The target is transcription elongation factor Spt5 from Nitrososphaerota, possibly a single domain of the protein.

Target sequence: MATPASDSKFFAIRTTGGQERVVAGQIQVRVKAKKIGIRSVMVLDSFKGYIIVEAPDSNVAYEALASIRHVRGQIRGDLPFKDIEGYLVKKPVVSELSVDDTVEVIAGPFKSMKAKIMRVDYEKQEATVVLLDSPYQIPVTVDANYLKKVAH

Starting binder sequence: QDDDSDRLTIYLFGPDDDDAIVIDFYSDDFDNDNEEGFERVVAKAAEAAKKIDPKLADEVLEEAKQAKGNNLEFIPFALRLFLRRALLNQ

In silico complex, binder last:
Amino acid sequence: MATPASDSKFFAIRTTGGQERVVAGQIQVRVKAKKIGIRSVMVLDSFKGYIIVEAPDSNVAYEALASIRHVRGQIRGDLPFKDIEGYLVKKPVVSELSVDDTVEVIAGPFKSMKAKIMRVDYEKQEATVVLLDSPYQIPVTVDANYLKKVAH
Amino acid sequence: QDDDSDRLTIYLFGPDDDDAIVIDFYSDDFDNDNEEGFERVVAKAAEAAKKIDPKLADEVLEEAKQAKGNNLEFIPFALRLFLRRALLNQ
């Protein structure tokens, strides 16, 4: 059995993009008024459309979210923290990139496209890539933080 | 002077406080080469954590300082505190 005072779980809550802080403020009001036992709410500006709620279990998290606007209603059980680690930690993504690496664009106008690294600028934290999903091999320069290395 | 830095906001709910303790962290605060920025983040988190659980906050804070050279350098300090608390109780 888990110890009652020590258990905390983290739940990713989907929100309307841009409303994350409004939702966090509404949670604060509700938690205070109803004495709901959540421990924290986290908003990371680069993690759009989500907030993270720390609570002892999903029932407490659901109670904190009841009747709050802009919540889209998906609460995962245990959040595997590694799934969002790339958004929560400013790591030197550019230092992990090499020429000829295959990457996925995770933000910006080319989001979800695969690309190949042609050049890396470590000082500017930029990479020039060629989009693999396009029949034209046109190089584009993007913020390295918008790139995620593919396992291949 | 810093403009448009990425921001992490943490709302901490204490047992005796009517309002959440709100802490803002910015991307410059997490720069690996900015020791003064990291120290400010640690100080902000330590002050906030004492209001929630002084004993647990002290233990988690010390562990975060000791582990800053590993994965915890890349995780915002406040999230490291929550992660370590969950791990310590599993």

All structures and outcomes below are computed predictions, and none has been checked by experiment.

Round 1 introduces D24F+R85M, and predicted affinity for this variant goes down. Binder Asp24, in the second strand, only grazes target Arg21, and binder Arg85, in the third helix, only grazes target Arg39. Neither new side chain makes a steady target contact, and the backbone of binder Ala20 loses its hydrogen bond to target Gln28. Charged groups thus give way to hydrophobic ones that find no partner, a possible reason for the decline. The starting design remains the parent sequence.

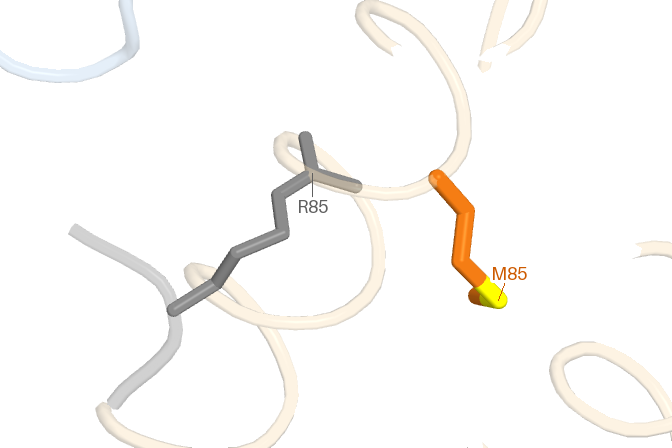
R85M with the old binder laid onto the new pose, the old side chain in gray and the new one in orange; target residues, blue in close-ups, are too distant to be drawn here. Only one of the repeated predictions is pictured each time, with dashes for its possible hydrogen bonds; the text counts only contacts that most of the models share.

In round 2, I10L+L83K compares favorably with the parent sequence in predicted binding. Leu10, in the binder's first strand, rests on target Met42 as isoleucine did. In the third helix, Leu83 hardly reached target Phe10, whereas Lys83 lies against target Phe81, an aromatic surface suited to its long aliphatic stem. The pose shifts, bringing binder Ile75 onto target Leu44 and letting binder Arg85 pack against target Arg39 and hydrogen-bond to its backbone. Better seating of the helix may explain the gain, though neither replacement is isolated. Both are carried forward.

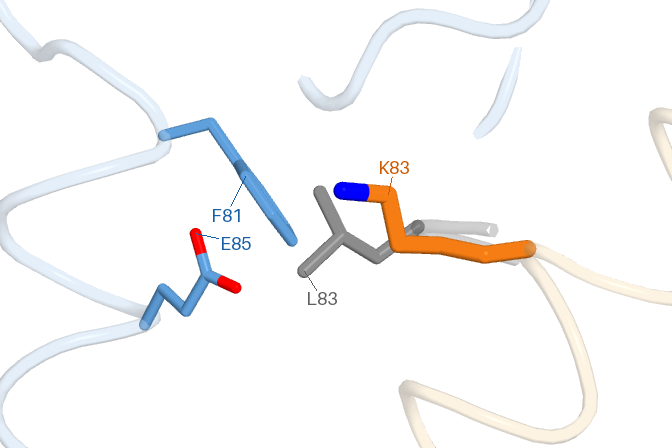
L83K, shown with target Phe81 and Glu85.

Round 3 tests R7G+K83R. With this pair included, the binder is predicted to underperform the parent sequence. Binder Arg7, in the first strand, forms a salt bridge with target Asp45, despite lying near the like-charged target Arg21. Gly7 keeps the backbone pairing with Asp45 but cannot form the bridge. Binder Arg83 trades packing on target Phe81 for a salt bridge with target Glu54. As the pose moves, binder Leu8 reaches target Leu88, but binder Asp6 loses its hydrogen bonds to target Ser46 and binder Ile75 leaves target Leu44. A loosened start to the strand is a plausible cause, and the pair is dropped.

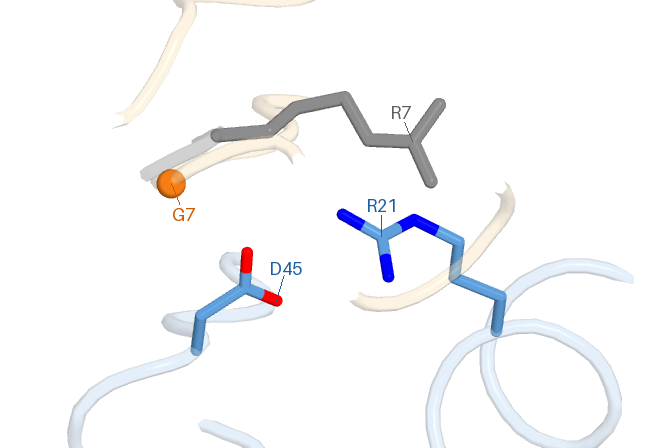
R7G, shown with target Arg21 and Asp45.

The main point about Y11D+I75L, in round 4, is that it greatly weakens the predicted interaction. In the parent sequence, binder Tyr11 covers target Ala24 and Val41 and pairs with the Val41 backbone, while binder Ile75 sits on target Leu44 and Leu88. The variant cannot be placed on the target with confidence, so its contacts are unknown. A carboxylate facing a nonpolar patch seems a likelier cause than the conservative replacement in the helix. Neither is kept.

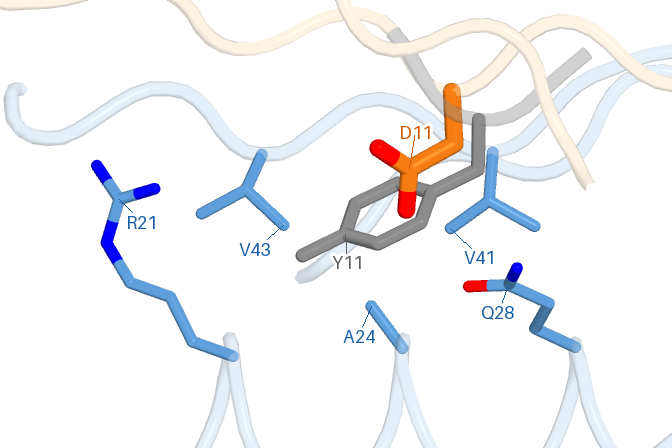
Y11D, shown with target Arg21, Ala24, Gln28, Val41 and Val43.

Predicted affinity for the round 5 variant, L10F+K83M, goes down. Binder Phe10 adds target Ser40 to the existing Met42 contact, and binder Met83 touches target Phe10 as well as Phe81. However, binder Leu79 comes off target Met42, and binder Arg85 loses its hold on target Arg39. The added ring may crowd the helix, so that local gains cost packing elsewhere. The parent sequence is unchanged.

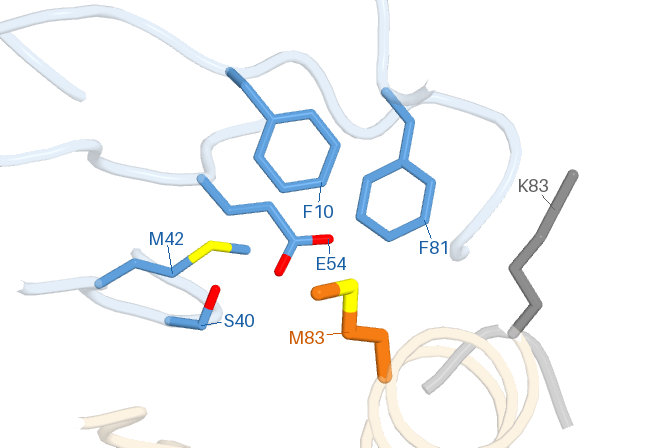
K83M with the old binder laid onto the new pose, shown with target Phe10, Ser40, Met42, Glu54 and Phe81.

In round 6, D6S+R7K comes out worse than the parent sequence in the predictions. Binder Asp6, in the loop before the first strand, hydrogen-bonds to the side chain and backbone of target Ser46, whereas Ser6 has no stable partner. Binder Lys7 retains the backbone pairing with target Asp45 but not the salt bridge, so positive charge alone appears insufficient. The pose shifts, and although binder Leu8 gains target Leu88, binder Ile75, Leu79 and Phe82 lose target Leu44, Leu88 and Met42, respectively. The pair is discarded.

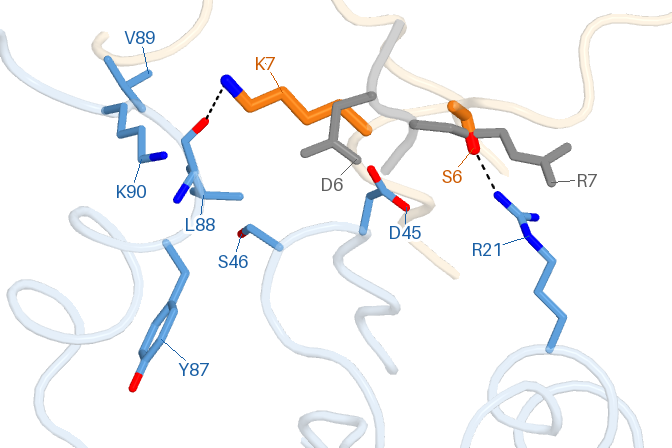
D6S+R7K, shown with target Arg21, Asp45, Ser46, Tyr87, Leu88, Val89 and Lys90.

Round 7 brings in F13R+L79M, with which the binder is expected to track the parent sequence closely. Binder Phe13, in the first strand, fills a site formed by target Gln28, Val31, Ile38, Arg39, Ser40 and Val41. Arg13 keeps only the Val31 packing and the backbone pairing with Arg39, but adds a hydrogen bond to Gln28, which may compensate. In the helix, binder Met79 preserves the hydrophobic contacts of leucine with target Met42, Phe81 and Leu88, losing Ile84. The variant is not adopted.

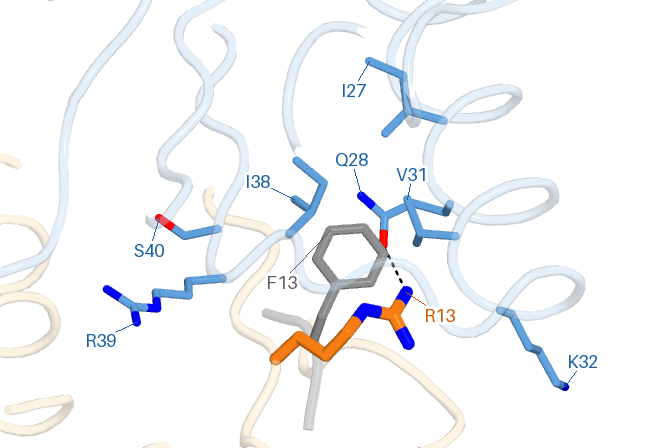
F13R, shown with target Ile27, Gln28, Val31, Lys32, Ile38, Arg39 and Ser40.

What matters about Y11L+D17P, in round 8, is that it strengthens the predicted interaction. Binder Leu11 keeps the packing and backbone pairing with target Val41 and leans on Gln28 instead of Ala24. In the following binder loop, Asp17 only brushed target Lys32 and Lys35, while Pro17 settles against Val31 and Lys35. Proline offers a nonpolar ring and may also stiffen the loop. Binder Pro76 gains contact with target Glu85, and the gains evidently outweigh losses that include the salt bridge from binder Asp19 to target Lys32. Both replacements enter the parent sequence.

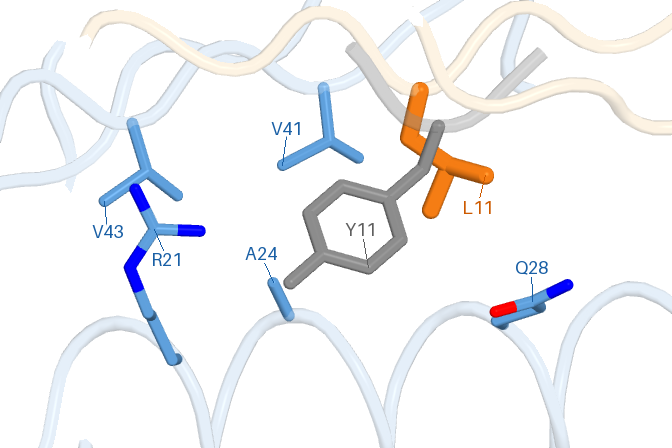
Y11L, shown with target Arg21, Ala24, Gln28, Val41 and Val43.

Round 9 introduces K83R+L87R, and predicted affinity goes up. Binder Arg83 lies on target Phe81 as lysine did, and binder position 87, further along the helix, has no steady target contact before or after. The contacts do not explain the gain. The result does suggest that R7G, rather than K83R, was the liability in round 3, although the backgrounds differ. Both arginines are retained.

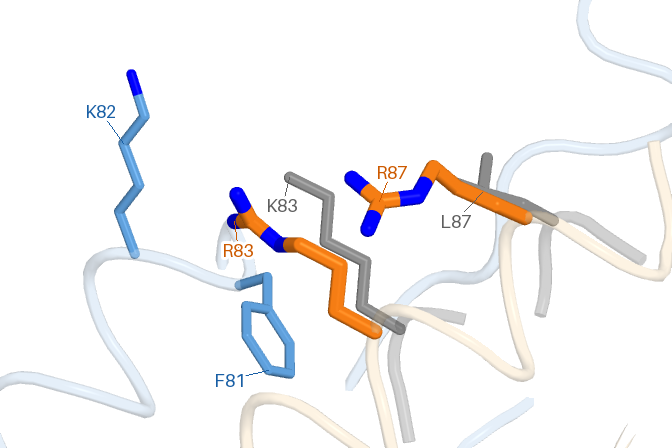
K83R+L87R, shown with target Phe81 and Lys82.

In round 10, D3Y+A86I is predicted to bind better than the parent sequence. Binder position 3 makes no lasting target contact as either residue. Binder Ala86 also makes none, but the larger Ile86 reaches target Phe10 and Phe81, extending the hydrophobic face of the helix. Salt bridges appear from binder Arg83 to target Glu85 and from binder Arg85 to target Glu54. The contacts point to Ile86, but a contribution from Tyr3 cannot be excluded. Both are carried forward.

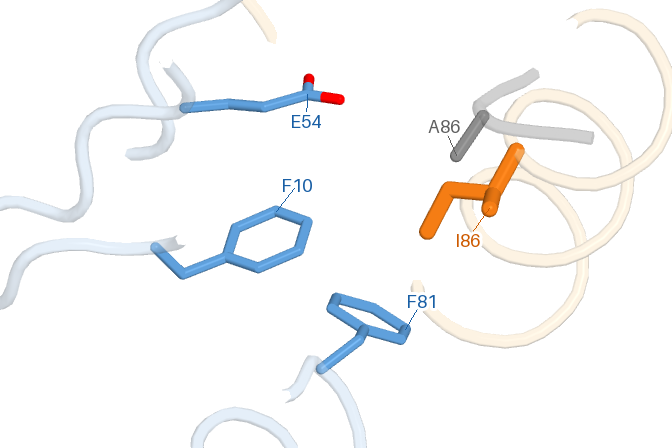
A86I, shown with target Phe10, Glu54 and Phe81.

With L8M+L11T included, in round 11, the binder is predicted to fall far short of the parent sequence. Binder Leu8, in the first strand, spans target Met42 and Leu44, whereas Met8 gives up Met42 for Leu88. Binder Thr11 maintains the backbone pairing with target Val41 but loses the side-chain packing on Gln28 and Val41. The pose changes, and binder Asp6 no longer hydrogen-bonds to target Ser46. Together with round 4, this suggests that a short polar residue at position 11 covers the target poorly. Neither replacement is kept.

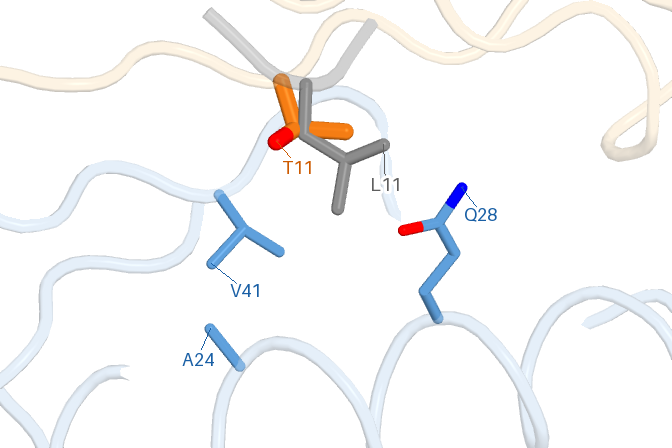
L11T, shown with target Ala24, Gln28 and Val41.

The key finding for R7P+R85Y, in round 12, is that it sharply weakens the modelled interaction. Binder Pro7 still pairs with the backbone of target Asp45 and packs against that residue, but the salt bridge is gone. Binder Tyr85 makes no steady contact, forfeiting the salt bridge to target Glu54 and the hydrogen bond to the target Arg39 backbone. In the shifted pose, binder Leu8 leaves target Met42, and binder Phe74 and Ile75 leave target Leu44. A new bridge from binder Arg80 to target Glu85 apparently cannot offset the loss of polar anchors on both strand and helix. The parent sequence stands.

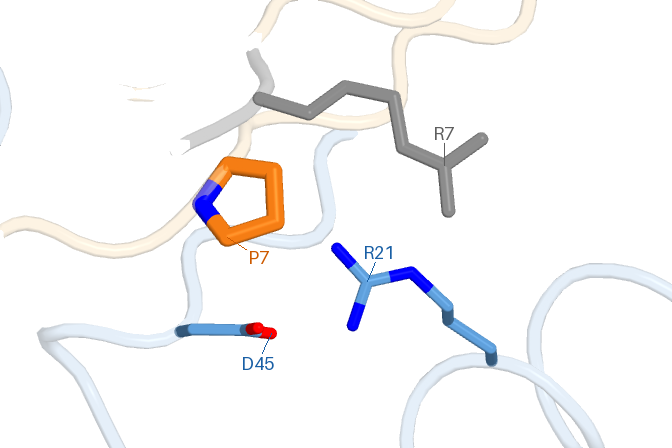
R7P, shown with target Arg21 and Asp45.

Predicted affinity for L8V+N89L, the round 13 variant, drops steeply. Binder Val8 still touches target Met42 and Leu44, and binder Leu89 loses only the marginal contact of asparagine with target Ala5. These small differences do not account for so large a decline. As in round 11, however, binder Asp6 loses its hydrogen bonds to target Ser46, hinting that Leu8 helps position the start of the strand. The pair is dropped.

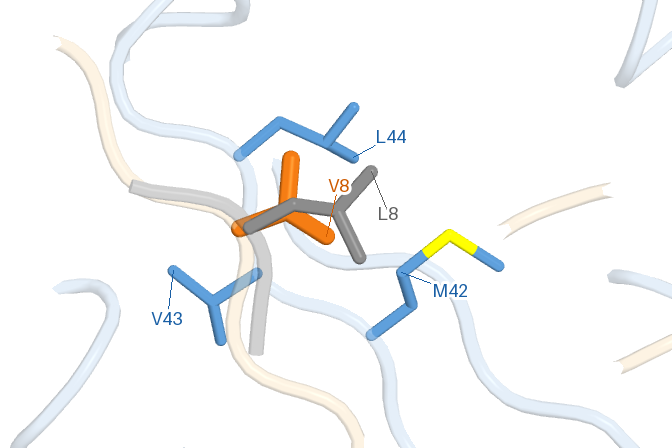
L8V, shown with target Met42, Val43 and Leu44.

In round 14, D6Q+F82L is roughly equivalent to the parent sequence in predicted binding. Binder Gln6 keeps the hydrogen bond to the backbone of target Ser46, loses the one to its side chain, and removes a negative charge near target Asp45. Binder Leu82 stays on target Phe10 and Phe81 but no longer reaches Ser40 and Met42, and the salt bridges of binder Arg83 and Arg85 disappear. Relief of charge repulsion may balance these losses, or those contacts may matter little. The variant is not adopted.

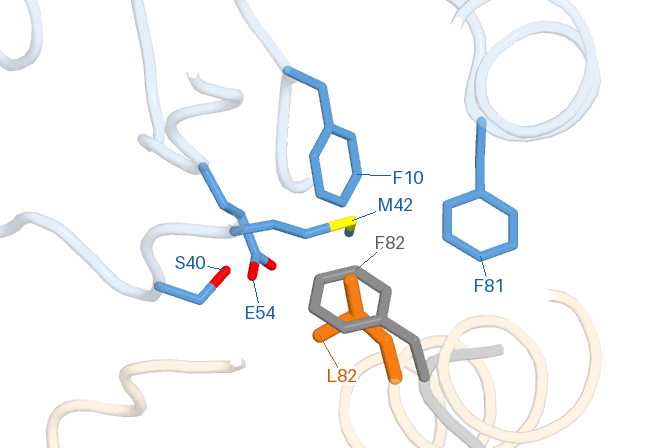
F82L, shown with target Phe10, Ser40, Met42, Glu54 and Phe81.

Round 15 tests F13Y+L79E, with which the binder is expected to underperform the parent sequence by a wide margin. Binder Tyr13 retains target Val31, Ile38 and Arg39 but loses Gln28 and Ser40. Binder Leu79 lies among target Met42, Phe81, Glu85 and Leu88, and Glu79 keeps only Leu88. Since the round 7 variant tolerates arginine at 13 and methionine at 79, the likelier cause is a carboxylate on a hydrophobic surface next to target Glu85. Neither replacement is kept.

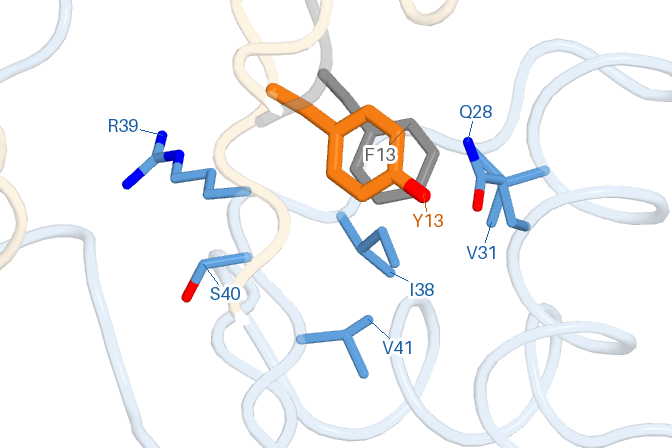
F13Y, shown with target Gln28, Val31, Ile38, Arg39, Ser40 and Val41.

The best design overall is the round 10 variant, which carries D3Y+I10L+Y11L+D17P+L83R+A86I+L87R. It is predicted to bind far better than the starting design, with a confidently modelled interface.

Final binder sequence: QDYDSDRLTLLLFGPDPDDAIVIDFYSDDFDNDNEEGFERVVAKAAEAAKKIDPKLADEVLEEAKQAKGNNLEFIPFALRLFRRRIRLNQ

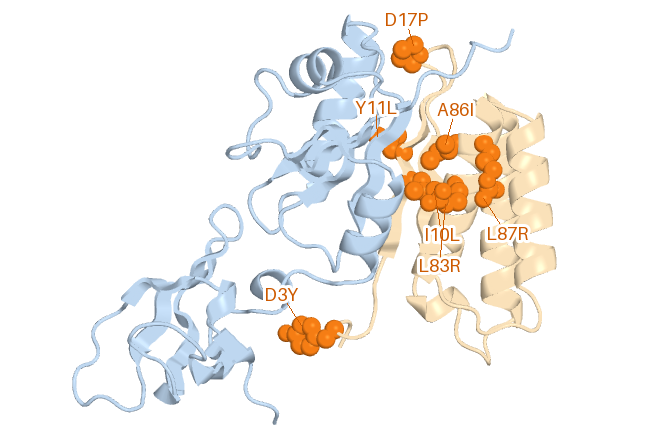
The whole final complex, with the target in pale blue, the binder in pale orange and side chains that differ from the start as orange spheres.

For this target, the predictions favor a binder strand whose backbone at positions 7, 9, 11 and 13 pairs with target Asp45, Val43, Val41 and Arg39. Its start is best served by Arg7, bridging to target Asp45, and by aspartate or glutamine at 6, hydrogen-bonding to target Ser46. Leucines at binder 8, 10 and 11 cover target Leu44, Met42 and Val41, and binder Phe13 and Pro17 suit the surface around target Val31. Along the binder helix, hydrophobic side chains at 74, 75, 79, 82 and 86 are favored against target Leu44, Met42, Leu88, Phe81 and Phe10, flanked by Arg83 and Arg85 near target Glu85 and Glu54. Although every replacement is assessed as part of a pair, the predictions argue against short polar residues at binder position 11, an acid at 79, added bulk at 10, and replacing Arg7, Leu8 or Arg85.